Student: The target is a SnoaL-like domain-containing protein from Sphingobacterium: MKPTVPTYCGNSPKMQLIADFNLAFAAGDIQKVLSYVHDDIQWEMLGDQIITGHEAIAAFIKEHANLQVVSWEVEDILSHGRLGSARGTVQLDKQTIYFADFYTFTSTAANAKIKKIKTLAISKTLQKGILPGF

The starting nanobody, numbered sequentially, is: QVQLQESGGGLVQAGGSLRLSCKASGITDSINRRTWYRQAPGKERELVALIYRSGDTETVDSVKGRFTISRDNVQNTVYLEMNNLKPEDTAVYYCNAKDWMVPAQYWGQGTQVTVSS

Co-folded model of the target and the binder:
């Protein structure tokens, strides 16, 4: 599996950092992932849990290393000041996960590290079509 | 749809053993954690042991060395082996399955464990 990111991310240091972070995460490259995040990183899975610190991030990546990922596409990477966002799609064998991540950096500096991530995600599995709102 | 069913509970003398089972159907690729919780009367539900997709396990200190969580991937069943049971272990035991990226988790209906002195 080869993860993908938008080609325009080189227009901004923070957009490129978000792209590189997502590529490293999708590759299971723990050391590289940790190089982009602050020691006090907080990753909130909204509606679920908060993962805090480098040890917890590393454990999270290891836990998911055995999943059979068909594709990992990261899209709509944007940044503004200390803030950034990305969304994307992880395709598994019979399940699709759609995610949106919101980043807060330690500062506006080009080399600032990720201090917080907030993630929204939904899952779609094989089932009969369901009309929205009903 | 993910469905969980516990079994194996019952009445046992202190010092005895039980093995709880949690059979699952509809487990999806993104389920990353299976967990046993327990709830004694008048108390809050507490975590007992968990097993990750990787096979790594964690057990709370109060049952460490006495309880072991394990999994059979062929039968989609998670077990809790409980040894040297104490009256304090009396509770309804619930199994839980948790998704790795979405706010989704699933509960069984529970199985009663009663440890008499």

Tutor: All structures and binding effects here are computed predictions, not experimental measurements.

Student: What does Thr28Ser + Tyr52Phe + Ser54Leu do to the nanobody?

Tutor: It gives a poorer predicted binder. Neither the parent sequence nor this CDR1 and CDR2 mutant docks reliably, so contacts cannot explain why.

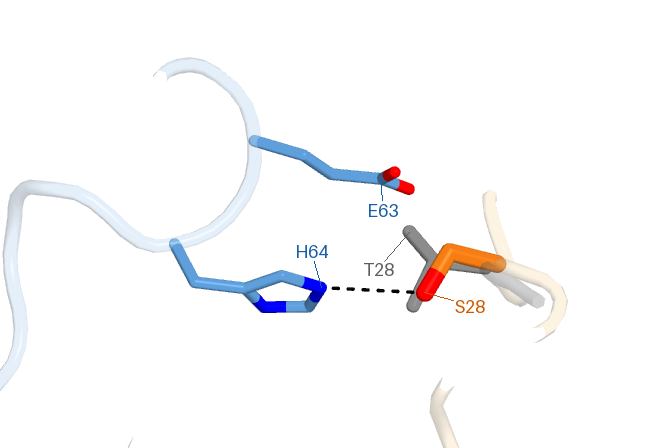
Thr28Ser near target Glu63 and His64, with the old binder overlaid on the new pose; old side chains are gray, new ones orange and target residues blue. Only one of the repeated predictions is pictured each time, with dashes for its possible hydrogen bonds; a bond that most other predictions lack is treated as absent in the text.

Student: And Met101Pro, in CDR3?

Tutor: This too is a poorer predicted binder. Proline restricts the backbone, but with the pose still uncertain, the cause is unknown.

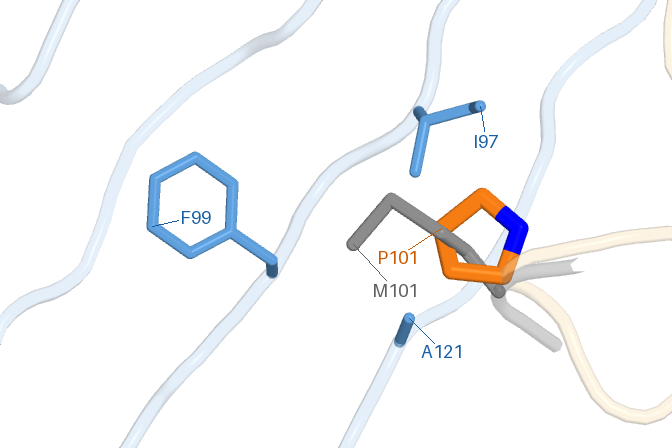
Met101Pro with target Ile97, Phe99 and Ala121.

Student: What about Asn32Val + Arg53His + Met101Asp?

Tutor: The mutant is a poorer predicted binder. All three CDRs change and no dependable pose emerges, so no single mutation can be blamed.

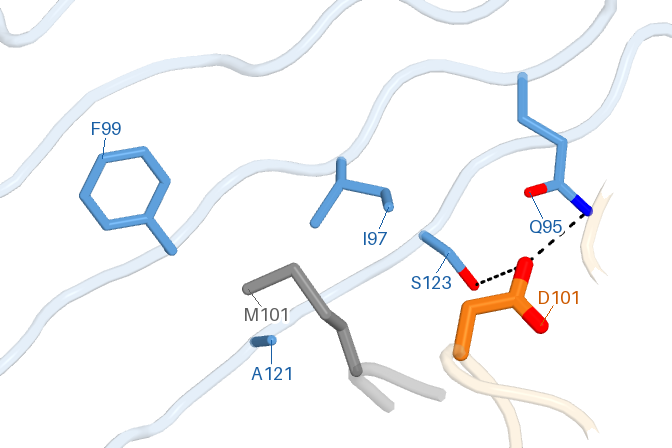
Met101Asp with target Ile97, Phe99 and Ala121.

Student: Ser30Asn, in CDR1?

Tutor: Swapping the hydroxyl for a larger amide makes a poorer predicted binder, again without trustworthy contacts to interpret.

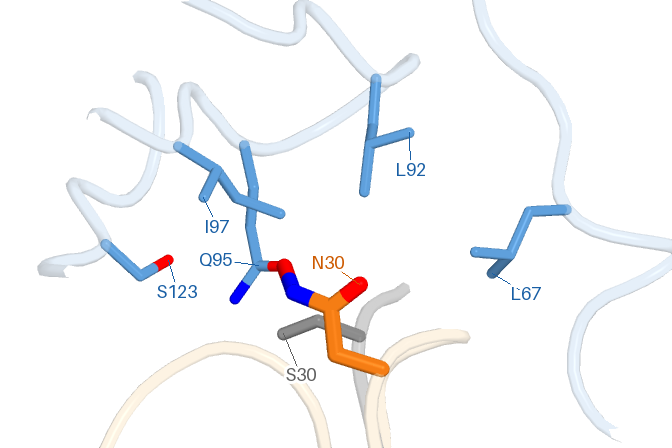
Ser30Asn with target Leu92, Gln95 and Ile97.

Student: How does Asn32Arg + Arg53Leu + Val102Arg fare?

Tutor: It is a poorer predicted binder. Positive charge leaves CDR2 and appears in CDR1 and CDR3, yet the docking stays unresolved.

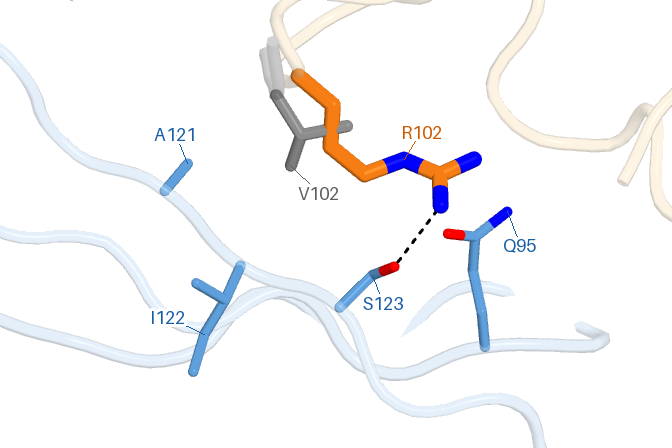
Val102Arg with target Ala121, Ile122 and Ser123.

Student: And Asn32Ile?

Tutor: That is a better predicted binder, and it becomes the parent sequence. A credible pose appears, with binder Ile32 against target Glu63 and Leu67. A branched hydrocarbon probably suits the leucine and the glutamate's carbon stem better than a polar amide does.

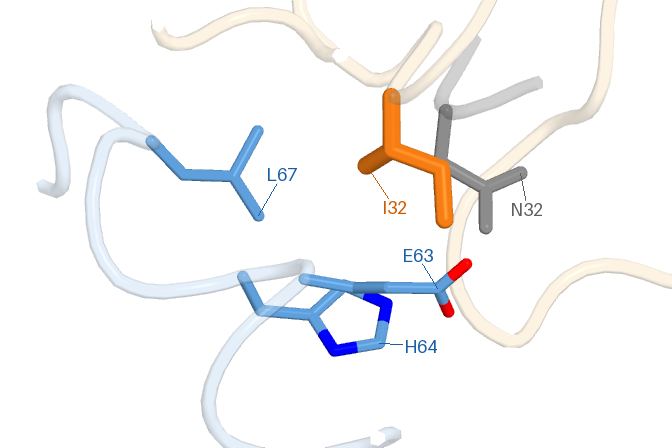
Asn32Ile with target Glu63, His64 and Leu67.

Student: What happens with Asp29His?

Tutor: We get a poorer predicted binder with no reliable pose. In the parent sequence, binder Asp29 rests against target Leu92, Lys94 and Gln95 and hydrogen-bonds to the backbone of Asp93 and Lys94. Those bonds, which a bulkier histidine may not reproduce, seem to outweigh repulsion from target Asp93.

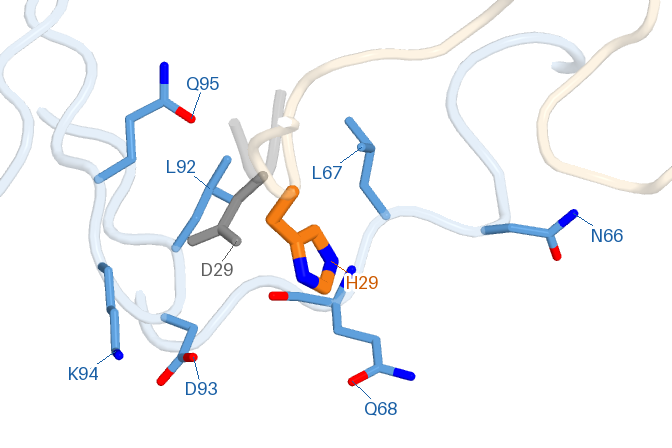
Asp29His with target Leu92, Asp93, Lys94 and Gln95.

Student: And next door, Thr28Gln?

Tutor: It is a comparable predicted binder, so Thr28 stays. The threonine only grazes target Gln95 and Thr125. Glutamine lies against Gln95 and hydrogen-bonds to it, while binder Trp100 gains contact with target Phe25, but these additions bring no clear benefit.

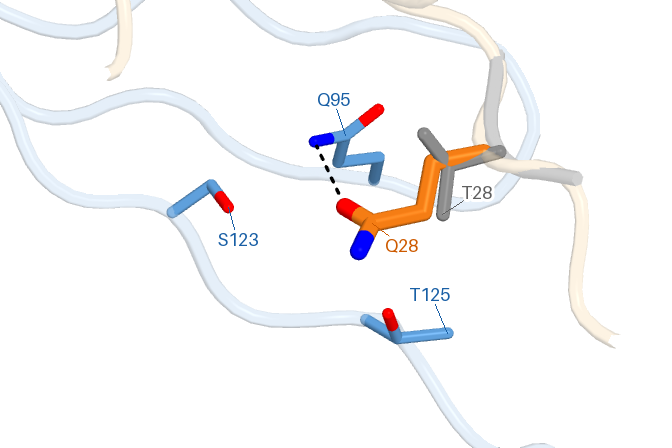
Thr28Gln with target Gln95, Ser123 and Thr125.

Student: What does Ile32Tyr do?

Tutor: It makes a poorer predicted binder. Isoleucine's contact with target Glu63 and Leu67 gives way to an uncertain pose, suggesting that a large aromatic ring fits badly here.

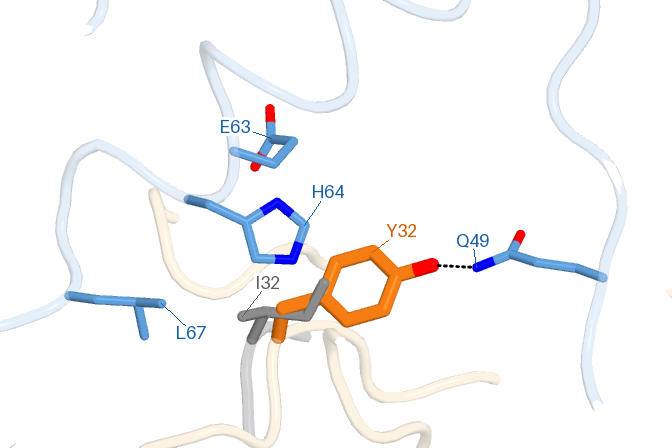
Ile32Tyr with target Glu63, His64 and Leu67.

Student: How about Thr28Arg + Asp29Ser + Ser30Leu?

Tutor: This is a far poorer predicted binder, with no convincing pose. It replaces both Asp29, which holds the target's Asp93–Lys94 backbone, and Ser30, which hydrogen-bonds to target Gln95. Disrupting that network is a plausible cause, though Arg28 could contribute.

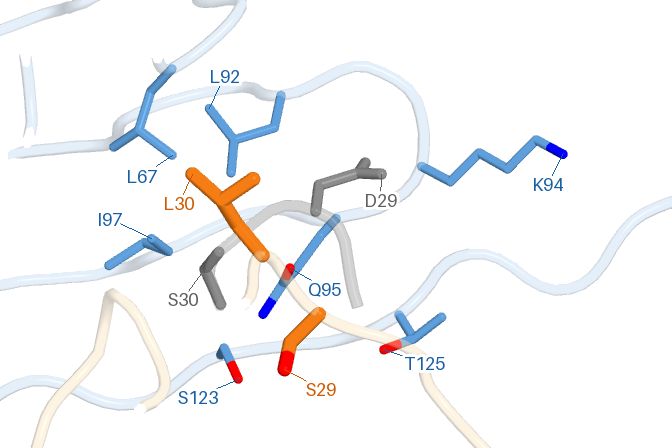
Asp29Ser + Ser30Leu, overlaid on the parent sequence's pose, with target Leu92, Lys94 and Gln95.

Student: Arg33Lys + Tyr52Lys + Val102Thr?

Tutor: The result is a poorer predicted binder whose placement is unclear. In the parent sequence, Arg33 forms a salt bridge with target Glu63, Tyr52 leans on that glutamate, and Val102 lies along target Ala121, Ile122 and Ser123. Positive charge alone seems insufficient near Glu63, but the three effects cannot be separated.

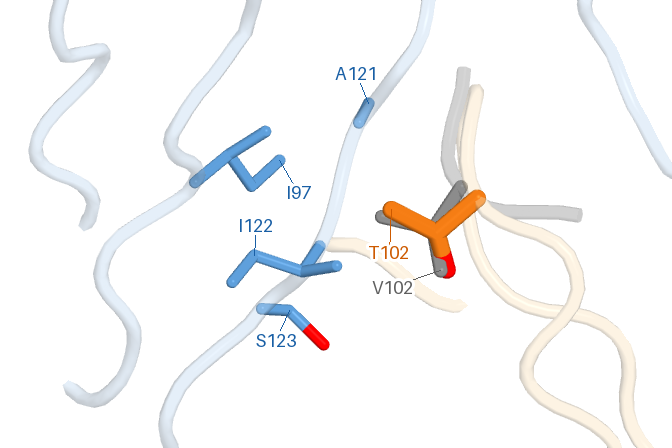
Val102Thr with target Ala121, Ile122 and Ser123.

Student: What about Asp99Glu, in CDR3?

Tutor: It is a far better predicted binder and takes over as the parent sequence. Aspartate scarcely reaches target Gln95, whereas glutamate hydrogen-bonds to it. The charge is unchanged, so the extra methylene's reach is the likely reason.

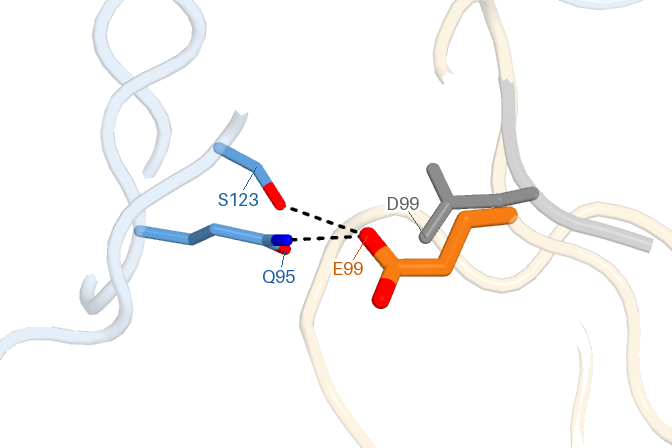
Asp99Glu with target Gln95 and Ser123.

Student: And Thr28Leu + Ile32Val + Val102Thr?

Tutor: Together they give a far better predicted binder, and all three carry forward. Leu28 only brushes target Gln95, Val32 keeps the contact with target Glu63 and Leu67, and Thr102 stays against target Ala121 and Ile122. Binder Ile27 gains packing with target Lys94 and Gln95, while binder Asp29 loses its hydrogen bonds to Gln95. CDR1 may be seated better, but these shifts neither clearly explain so large a gain nor single out one mutation.

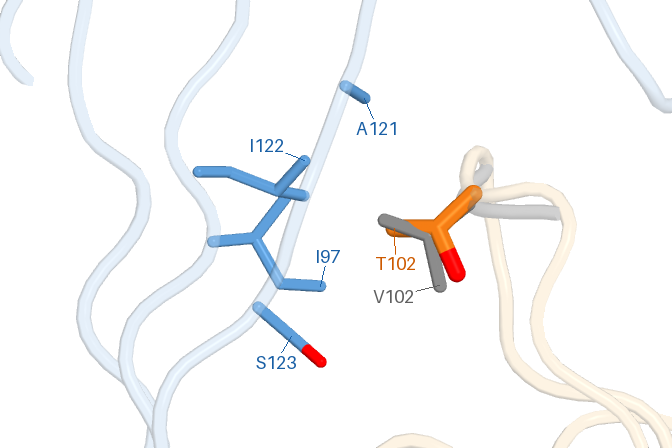
Val102Thr with target Ile97, Ala121, Ile122 and Ser123.

Student: What comes of Ser30Leu + Val32Ile + Arg33Leu?

Tutor: A far poorer predicted binder. Leu30 keeps the backbone hydrogen bond to target Gln95 and trades the side-chain one for packing against target Leu92, Gln95 and Ile97. Ile32 touches the same residues as valine. Leu33 gives up the salt bridge to target Glu63 and finds no stable partner.

Elsewhere, binder Thr102 gains contact with target Ile97, but binder Asp29, Glu99 and Trp100 lose their links to target Asp93, Gln95 and Val90, respectively. The missing salt bridge and crowding by Leu30 are both plausible causes.

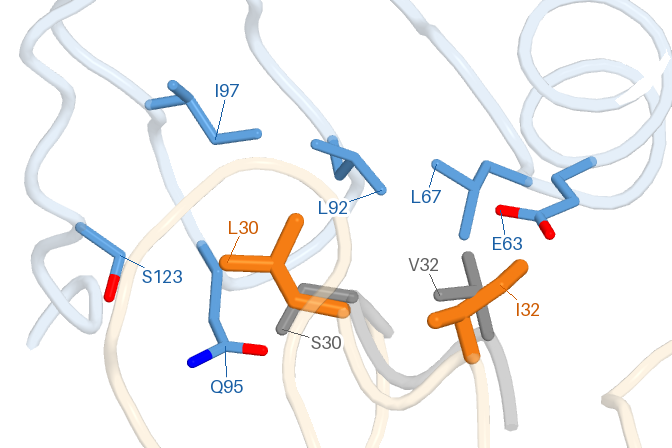
Ser30Leu + Val32Ile with target Glu63, Leu67, Gln95 and Ile97.

Student: And Ser30Ala?

Tutor: It is about as good a predicted binder, and Ser30 stays. Alanine loses the side-chain hydrogen bond to target Gln95 but keeps the backbone one. Binder Asp29 regains a bond to Gln95's backbone, and Thr102 replaces Trp100 against target Ile97. Since asparagine and both leucine-containing mutants fare worse, small size may matter more here than the hydroxyl.

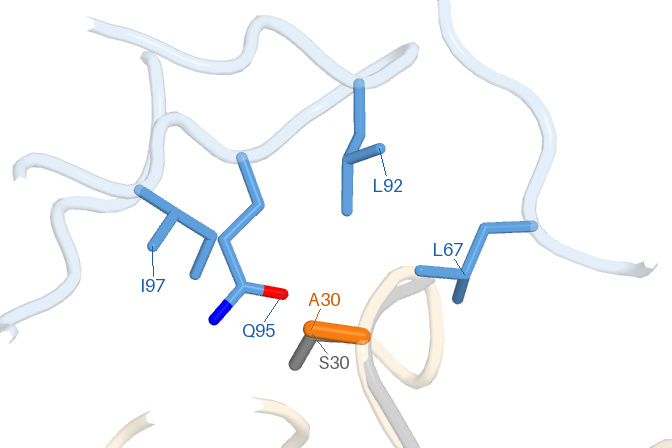
Ser30Ala with target Leu92, Gln95 and Ile97.

Student: Which design is best overall?

Tutor: The one carrying Thr28Leu + Asn32Val + Asp99Glu + Val102Thr. It is a far better predicted binder than the start, with a confidently modelled interface.

Its sequence is: QVQLQESGGGLVQAGGSLRLSCKASGILDSIVRRTWYRQAPGKERELVALIYRSGDTETVDSVKGRFTISRDNVQNTVYLEMNNLKPEDTAVYYCNAKEWMTPAQYWGQGTQVTVSS

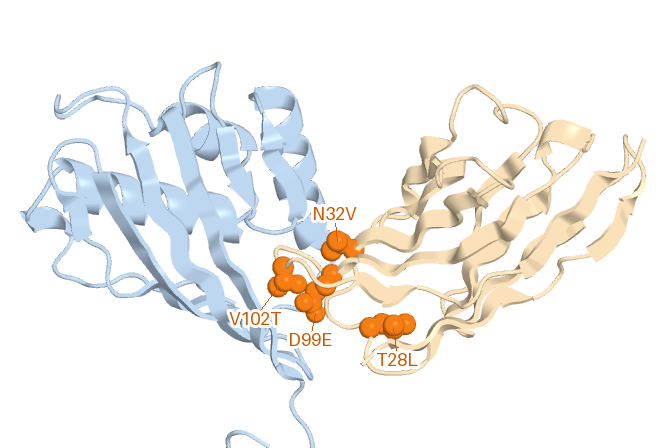
The final complex, with the target pale blue, the binder pale orange and side chains that differ from the start as orange spheres.

Student: So what does this target want from a binder?

Tutor: In CDR1, the predictions favor Asp29 to hydrogen-bond with the target's Asp93–Lys94 backbone, a small residue at 30 beside target Gln95, and valine or isoleucine at 32 against target Glu63 and Leu67. In CDR3, they favor Glu99, long enough to reach target Gln95 and Ser123. They also support keeping Arg33 paired with target Glu63, although it is never changed alone.

Other modelled contacts are less well tested. Binder Trp100 nestles among target His64, Leu67, Trp72, Val90 and Ile97, and binder Lys98 forms a salt bridge with target Asp48. Binder Ile27 meets target Lys94 and Gln95, Arg53 meets target Asn66 and Leu67, Met101 covers target Phe99, and Thr102 lies along target Ala121 and Ile122.

The predictions argue against histidine at binder position 29, larger side chains at 30, asparagine or tyrosine at 32, proline at 101, and combinations that trade the polar anchors for hydrophobic bulk.